Designing a minibinder for a flavodoxin-like domain

A surface that mixes oily side chains, acidic groups and exposed backbone poses a chemical problem: a binder must cover the nonpolar parts while replacing the hydrogen bonds that polar atoms lose when water leaves. The target here is a flavodoxin-like domain-containing protein from Eubacteriales, and the binder has 92 residues. All structures and binding outcomes come from computation, not measurement.

Target sequence: MLSKCFPAGKCTAAGRLGPGGDLFSIQVTDPYPSDWDECLSRANQERGENARPELVQNVENIGQYDTVFLGYPNWWYGVPMPLLTFLEENDLSGKQVYLFCSHGTGGLAQSVDLITEAAPDAVISDNIFDCYEEEASSSREEIISWVEEILSDE

Starting binder: QLPPPRRKSLFFPPPSPQAEYLRLGRRLIREEIGGRGPVIVPPEPPENDDPEENEEAEEEFREFYEEYREEHGEDVDDPDEFYEAWQEYRRQ

Co-folded model of the target and the binder:
Amino acid sequence: MLSKCFPAGKCTAAGRLGPGGDLFSIQVTDPYPSDWDECLSRANQERGENARPELVQNVENIGQYDTVFLGYPNWWYGVPMPLLTFLEENDLSGKQVYLFCSHGTGGLAQSVDLITEAAPDAVISDNIFDCYEEEASSSREEIISWVEEILSDE
Amino acid sequence: QLPPPRRKSLFFPPPSPQAEYLRLGRRLIREEIGGRGPVIVPPEPPENDDPEENEEAEEEFREFYEEYREEHGEDVDDPDEFYEAWQEYRRQ
């Protein structure tokens, strides 16, 4: 499946990933548990403590990019706390940022506000792609159209 | 004084261990945006040794959330209060 193209370990090697584009997967030094209830509890604890989980690495030479696509799930009405660590440790000032979010019934919730607060000098586009997590696998054509629209406006 | 969004929950489901968000990000990279810049995705959840058990837990959580929302109004706006109720429910 996808582990063959973009295994988590390849993000740590050089900040370059996979064919055709640059992918960076945020990796925390203390991985989340695979048990659903334990992951749920830890995610909520991190939110309540306003934690900044430590990352394995950051993007090498983030300055070379003018445009960043930032993807995330809606965790507990916001974002996973490691995303905030990433935004604080990788300078997106002046860059055009496009968001894509998977969520349950809560939609985007506070995610855009949290991202904006963590990266106040980034240019966050109002053109946001979001989908229900259950529909992510059937949204391929919509995602492709969204990206093509963005790329054609350049 | 804005009214809360109708039919939208201020509450949302927790992270899924088989999080589908990486599939979304990988589609964008593999098919359309190569060379345009980094695609930043959240941590990949660990491999799940018992995906059926996690699916059952997630389904139960979703069902509890919908029932809770019906009892407390459609716009639940306190995640801590909801989570406390969920923990109490699970202890039964």

The starting design has no reliably predicted placement on the target. Each trial mutates the parent, meaning the best binder so far.

Trial 1. True or false: mutating glutamate 20 to leucine and isoleucine 40 to arginine is predicted to favor binding.

Result: False; the pair is predicted to disfavor it. Position 20 lies in the binder's first helix and position 40 in its strand. Neither design docks convincingly, so contacts cannot explain the difference. The parent stays.

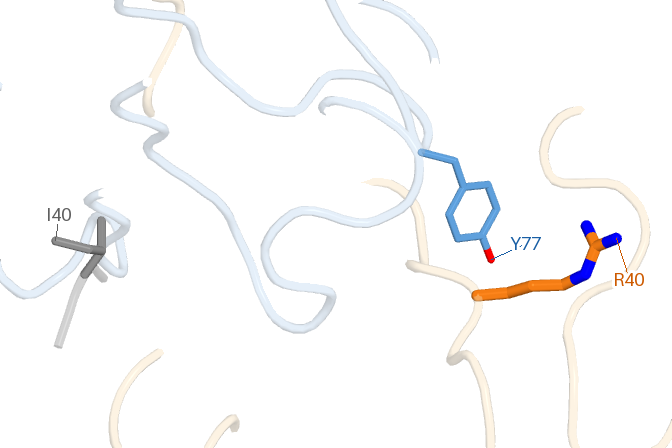
Isoleucine 40 to arginine near target Tyr77, with the old binder laid onto the new pose; old side chains are gray, new ones orange and target residues blue. These views use one predicted model apiece and draw its polar contacts as dashes; the text follows the consensus of the predictions, so the two can differ.

Trial 2. How does predicted binding shift, if at all, with tyrosine 21 to phenylalanine and alanine 57 to lysine?

Result: It shifts upward, and a credible pose emerges. Phe21, in the binder's first helix, nestles against target Phe100, Cys101, Ser102, Phe129, Cys131, Ala136 and Ile143. Lys57, in the second helix, rests on target Trp36 and forms salt bridges with Asp35 and Asp37. Shedding a hydroxyl plausibly suits the largely nonpolar pocket, and a positive charge suits the acidic patch, but neither effect is isolated. Both mutations are carried forward.

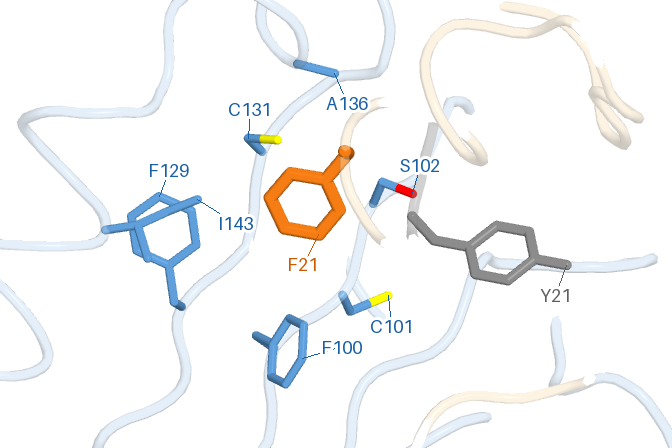
Tyrosine 21 to phenylalanine, with target Phe100, Cys101, Ser102, Phe129, Cys131, Ala136 and Ile143.

Trial 3. Is the variant with proline 79 to glutamate and tryptophan 86 to alanine predicted to bind worse than the parent?

Result: Yes, far worse. In the parent's third helix, Pro79 lies against target Arg47 and Trp76, while Trp86 covers target Leu40. The variant has no dependable pose. Adding charge at one packing position and removing a large ring at the other may deprive this helix of its footing. Both mutations are dropped.

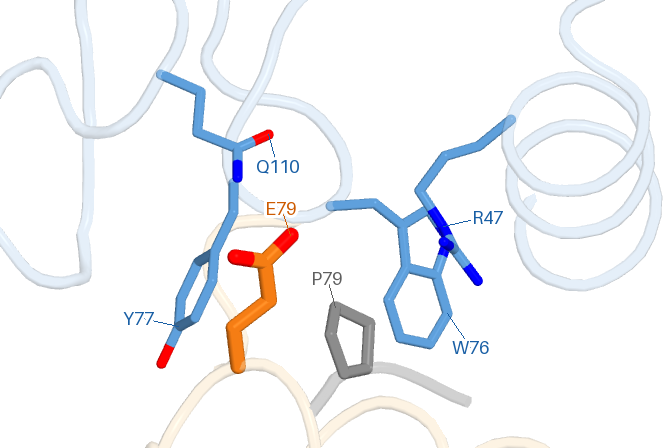
Proline 79 to glutamate, laid onto the earlier design's pose, with target Arg47, Trp76, Tyr77 and Gln110.

Trial 4. Does glycine 37 to leucine compromise predicted binding?

Result: Yes, it does. Gly37, in the loop before the binder's strand, only grazes target Gly21, Asp22, Tyr65 and Thr67, yet with leucine the pose becomes uncertain. The loop may need glycine's backbone freedom, or lack room for a side chain. Glycine stays.

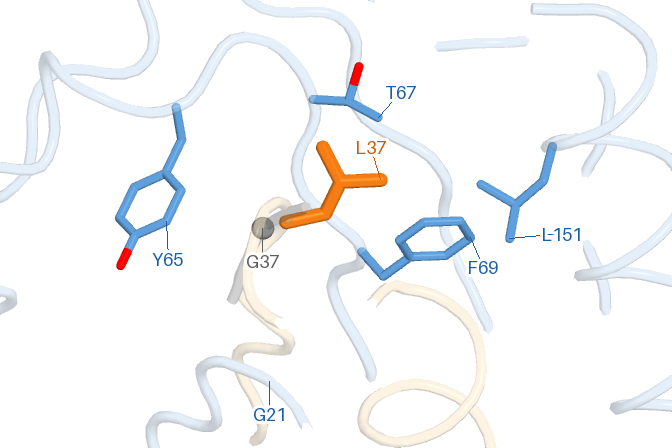
Glycine 37 to leucine, with target Gly21, Tyr65, Thr67, Phe69 and Leu151.

Trial 5. What is the expected outcome of lysine 8 to glutamate with leucine 10 to glutamine?

Result: Probably diminished binding. In the parent's N-terminal loop, Lys8 makes a backbone hydrogen bond to target Thr105, while Leu10 bonds backbone to backbone with target Trp76 and packs against both residues. Glu8 merely brushes target Thr105, and Gln10 skims Tyr77, Thr105 and Gly106. The loop seems to lose its hold, though either mutation could be responsible. Neither is kept.

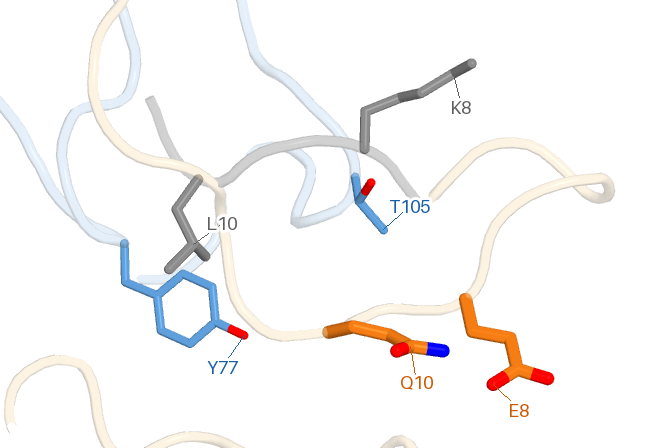
Leucine 10 to glutamine and lysine 8 to glutamate, with target Tyr77 and Thr105 and the old binder laid onto the new pose.

Trial 6. Is predicted binding worse or better with proline 42 to alanine?

Result: Better. Just past the binder's strand, Pro42 sits against target Tyr72, Pro73 and Pro80. Ala42 keeps the Tyr72 contact and adds a backbone hydrogen bond with target Gly71. Alanine has the amide hydrogen that proline lacks, which probably lets the strand pairing extend. Binder Glu32 and Val41 also gain packing on target Ile144 and Phe100, respectively. This variant becomes the parent.

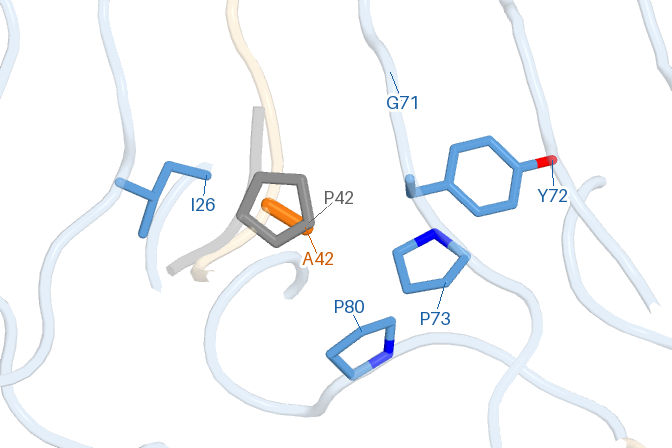
Proline 42 to alanine, with target Ile26, Gly71, Tyr72, Pro73 and Pro80.

Trial 7. True or false: arginine 6 to leucine with arginine 62 to glutamate is predicted to favor binding.

Result: False; the pair is predicted to disfavor it. Arg6, in the binder's N-terminal loop, leans on target Tyr132 and forms a salt bridge with Glu135. Arg62, in the second helix, bridges to target Glu133. Neither replacement holds a lasting contact, suggesting that this acidic stretch prefers positive partners. The arginines stay.

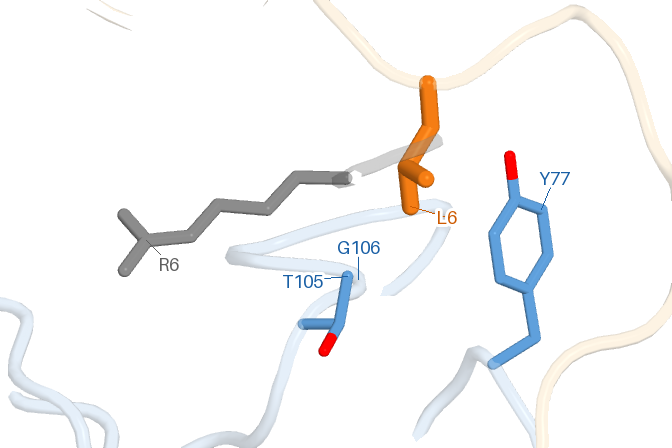
Arginine 6 to leucine, with target Tyr77, Thr105 and Gly106 and the old binder laid onto the new pose.

Trial 8. How does predicted binding shift, if at all, with asparagine 48 to serine?

Result: It stays about the same. Asn48, in the loop before the binder's second helix, touches target Ser34 and hydrogen bonds to its backbone. The shorter serine hardly reaches it, so that bond appears to contribute little. The parent is retained.

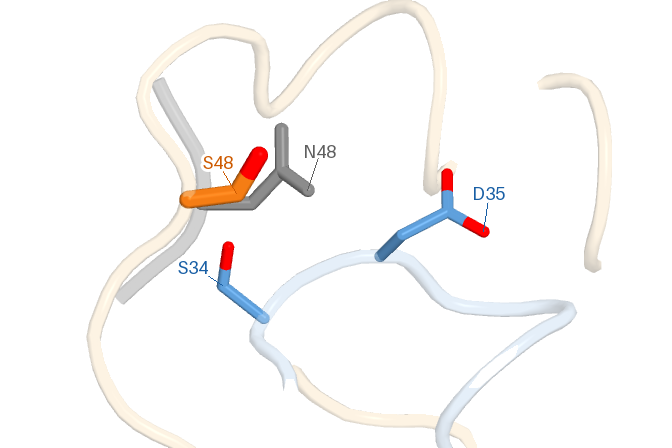
Asparagine 48 to serine, with target Ser34 and Asp35.

Trial 9. Is the arginine 30 to proline variant predicted to bind worse than the parent?

Result: Yes, it is worse. Arg30, in the binder's first helix, forms a salt bridge with target Asp22 and packs against Leu23; proline instead meets target Gly21. Proline may also distort the helix, since binder Pro17 and Gln18 lose contact with target Glu133 and Pro73, respectively. Arginine stays.

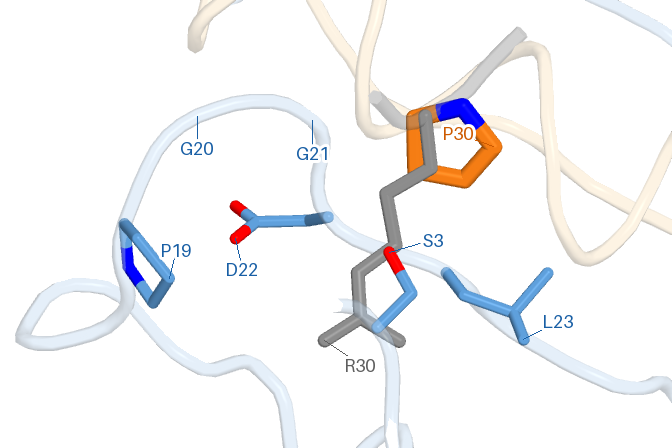
Arginine 30 to proline, with target Ser3, Pro19, Gly20, Gly21, Asp22 and Leu23.

Trial 10. Does proline 13 to glycine with valine 41 to threonine compromise predicted binding?

Result: No, it is an improvement. Pro13, in the binder's N-terminal loop, has no persistent target contact, whereas Gly13 makes a backbone hydrogen bond to target Trp36. In the strand, Thr41 preserves valine's backbone bonds with target Phe24 and Ile26 and its packing on Phe100, but not on Ser25. Binder Phe11 now packs on target Trp76, and Phe12 on Trp36 and Cys39. A more flexible loop may seat these rings better, though the two mutations are not tested separately. Both are carried forward.

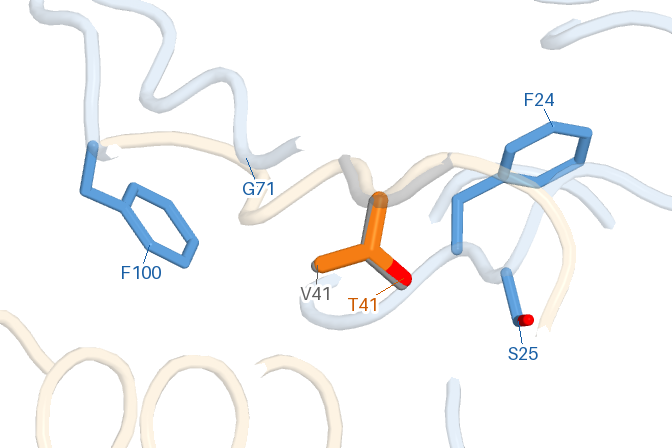
Valine 41 to threonine, with target Phe24, Ser25, Gly71 and Phe100.

Trial 11. What is the expected outcome of proline 17 to arginine with aspartate 80 to glutamate?

Result: Probably improved binding. Early in the binder's first helix, Pro17 touches target Glu133, whereas Arg17 lies along Glu134 and forms a salt bridge with it. In the third helix, Glu80 keeps aspartate's salt bridge with target Arg47 and adds a hydrogen bond to Asn44. Matched charge and longer reach could both help, even as binder Gly13 loses its bond to target Trp36. Both mutations enter the parent.

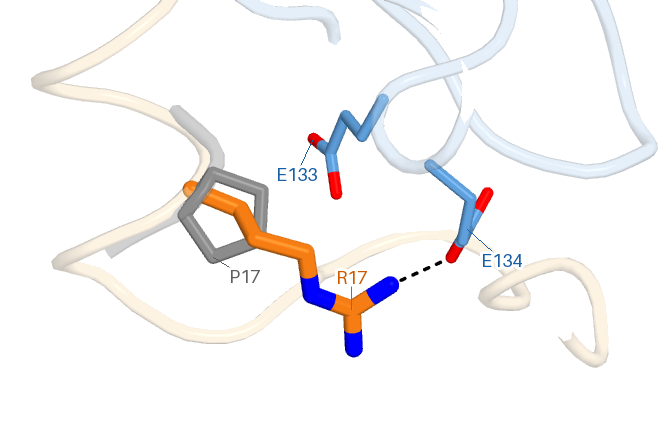
Proline 17 to arginine, with target Glu133 and Glu134.

Trial 12. Is predicted binding worse or better with leucine 10 to tyrosine and glutamate 32 to tyrosine?

Result: Worse. Binder Leu10 by now only skims target Gly104 and Thr105, and Tyr10 gains a hydrogen bond to target Glu133. In the first helix, Tyr32 removes a like-charge encounter with target Glu148 and packs on it and Ile144, but loses Val147. Meanwhile, binder Ser9 loses its hydrogen bonds with target Thr105, Glu133 and Glu134, which may outweigh the gains. Neither mutation is kept.

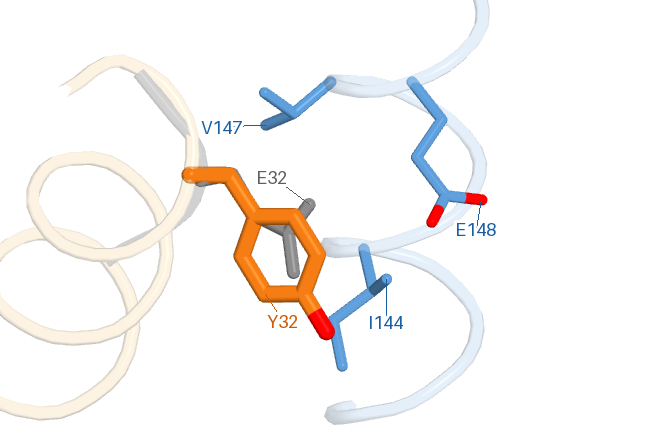
Glutamate 32 to tyrosine, with target Ile144, Val147 and Glu148.

Trial 13. True or false: phenylalanine 11 to leucine is predicted to favor binding.

Result: False; it is predicted to disfavor it. Both residues, in the binder's N-terminal loop, bond to the backbone of target Trp76 and pack against Trp76 and Tyr77. Nearby, however, binder Lys8 leaves target Tyr132, and Ser9 loses its bonds to target Thr105 and Glu134. A flat ring may fit these aromatic neighbors better and so steady the loop. Phenylalanine stays.

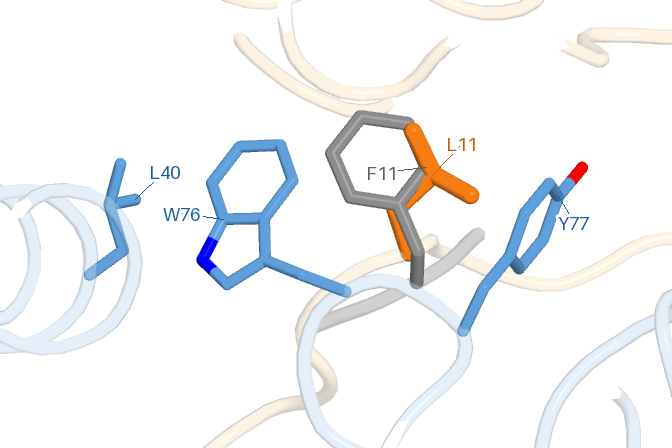
Phenylalanine 11 to leucine, with target Leu40, Trp76 and Tyr77.

Trial 14. How does predicted binding shift, if at all, with proline 15 to lysine and proline 46 to tryptophan?

Result: It shifts downward. At the start of the binder's first helix, Lys15 retains proline's contact with target Trp36, reaches Cys39 and hydrogen bonds to the backbone of Pro33 and Ser34. In the loop after the strand, Pro46 fits against target Tyr32, Pro33 and Ser34, while Trp46 finds no stable partner. Binder Arg17 also loses its salt bridge with target Glu134. These losses plausibly exceed the gains, and both prolines stay.

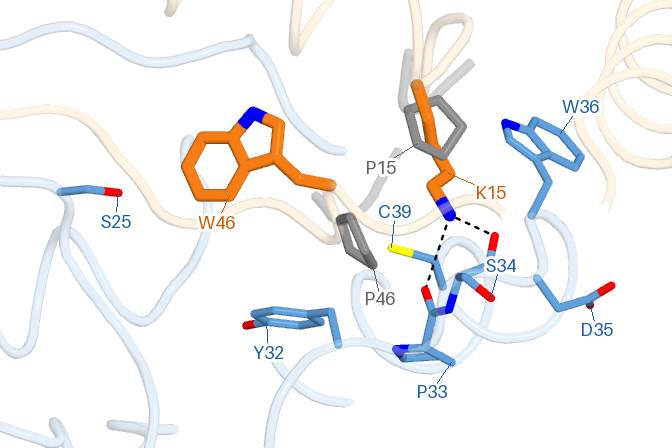
Proline 15 to lysine and proline 46 to tryptophan, with target Ser25, Tyr32, Pro33, Ser34, Asp35, Trp36 and Cys39.

Trial 15. Is the variant with lysine 8 to glutamate and threonine 41 to asparagine predicted to bind worse than the parent?

Result: Yes, it is worse. Binder Lys8 now packs on target Thr105 and Tyr132 and forms a salt bridge with Glu135; glutamate keeps only Tyr132. Asn41 retains the strand's backbone bonds but loses threonine's packing on target Gly71 and Phe100. Charge reversal beside an acidic stretch and loss of a branched side chain could each contribute. The parent stays.

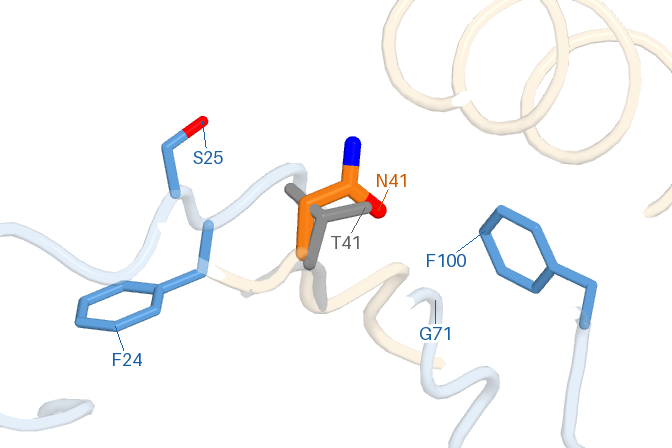
Threonine 41 to asparagine, with target Phe24, Ser25, Gly71 and Phe100.

The best design comes from trial 11 and carries Gly13, Arg17, Phe21, Thr41, Ala42, Lys57 and Glu80. It has a confidently modelled interface and is predicted to bind far better than the start.

Final binder: QLPPPRRKSLFFGPPSRQAEFLRLGRRLIREEIGGRGPVITAPEPPENDDPEENEEKEEEFREFYEEYREEHGEDVDDPEEFYEAWQEYRRQ

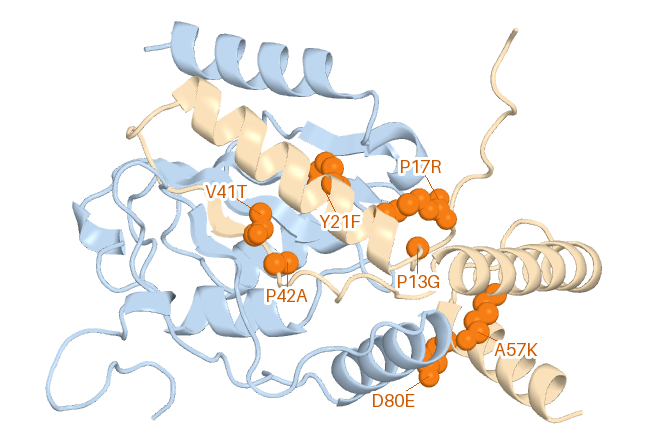
The final complex, with the target pale blue, the binder pale orange and side chains that differ from the start as orange spheres.

The predictions favor a binder whose residues 38 to 42 pair with the target's backbone at Asp22, Phe24, Ile26, Phe69 and Gly71, with a compact, branched side chain at 41 and alanine rather than proline at 42. They favor nonpolar packing from the first helix, with Phe21 in the pocket around target Phe100 and Phe129, flanked by binder Leu28, Ile29 and Ile33. Binder Phe11 and Phe12 supply rings for the target's aromatic patch at Trp36, Trp75, Trp76 and Tyr77.

Around this core, the predictions favor positive side chains at binder positions 8 and 17 facing target Glu135 and Glu134, lysine at 57 facing target Asp35, and glutamate at 80 reaching target Asn44 and Arg47, although these are only tested in pairs. They disfavor leucine at 11 or 37 and proline at 30. From paired mutations, they also caution against removing positive charge near the target's acidic stretch, disturbing binder Ser9's hydrogen bonds, or replacing binder Pro79 and Trp86 together.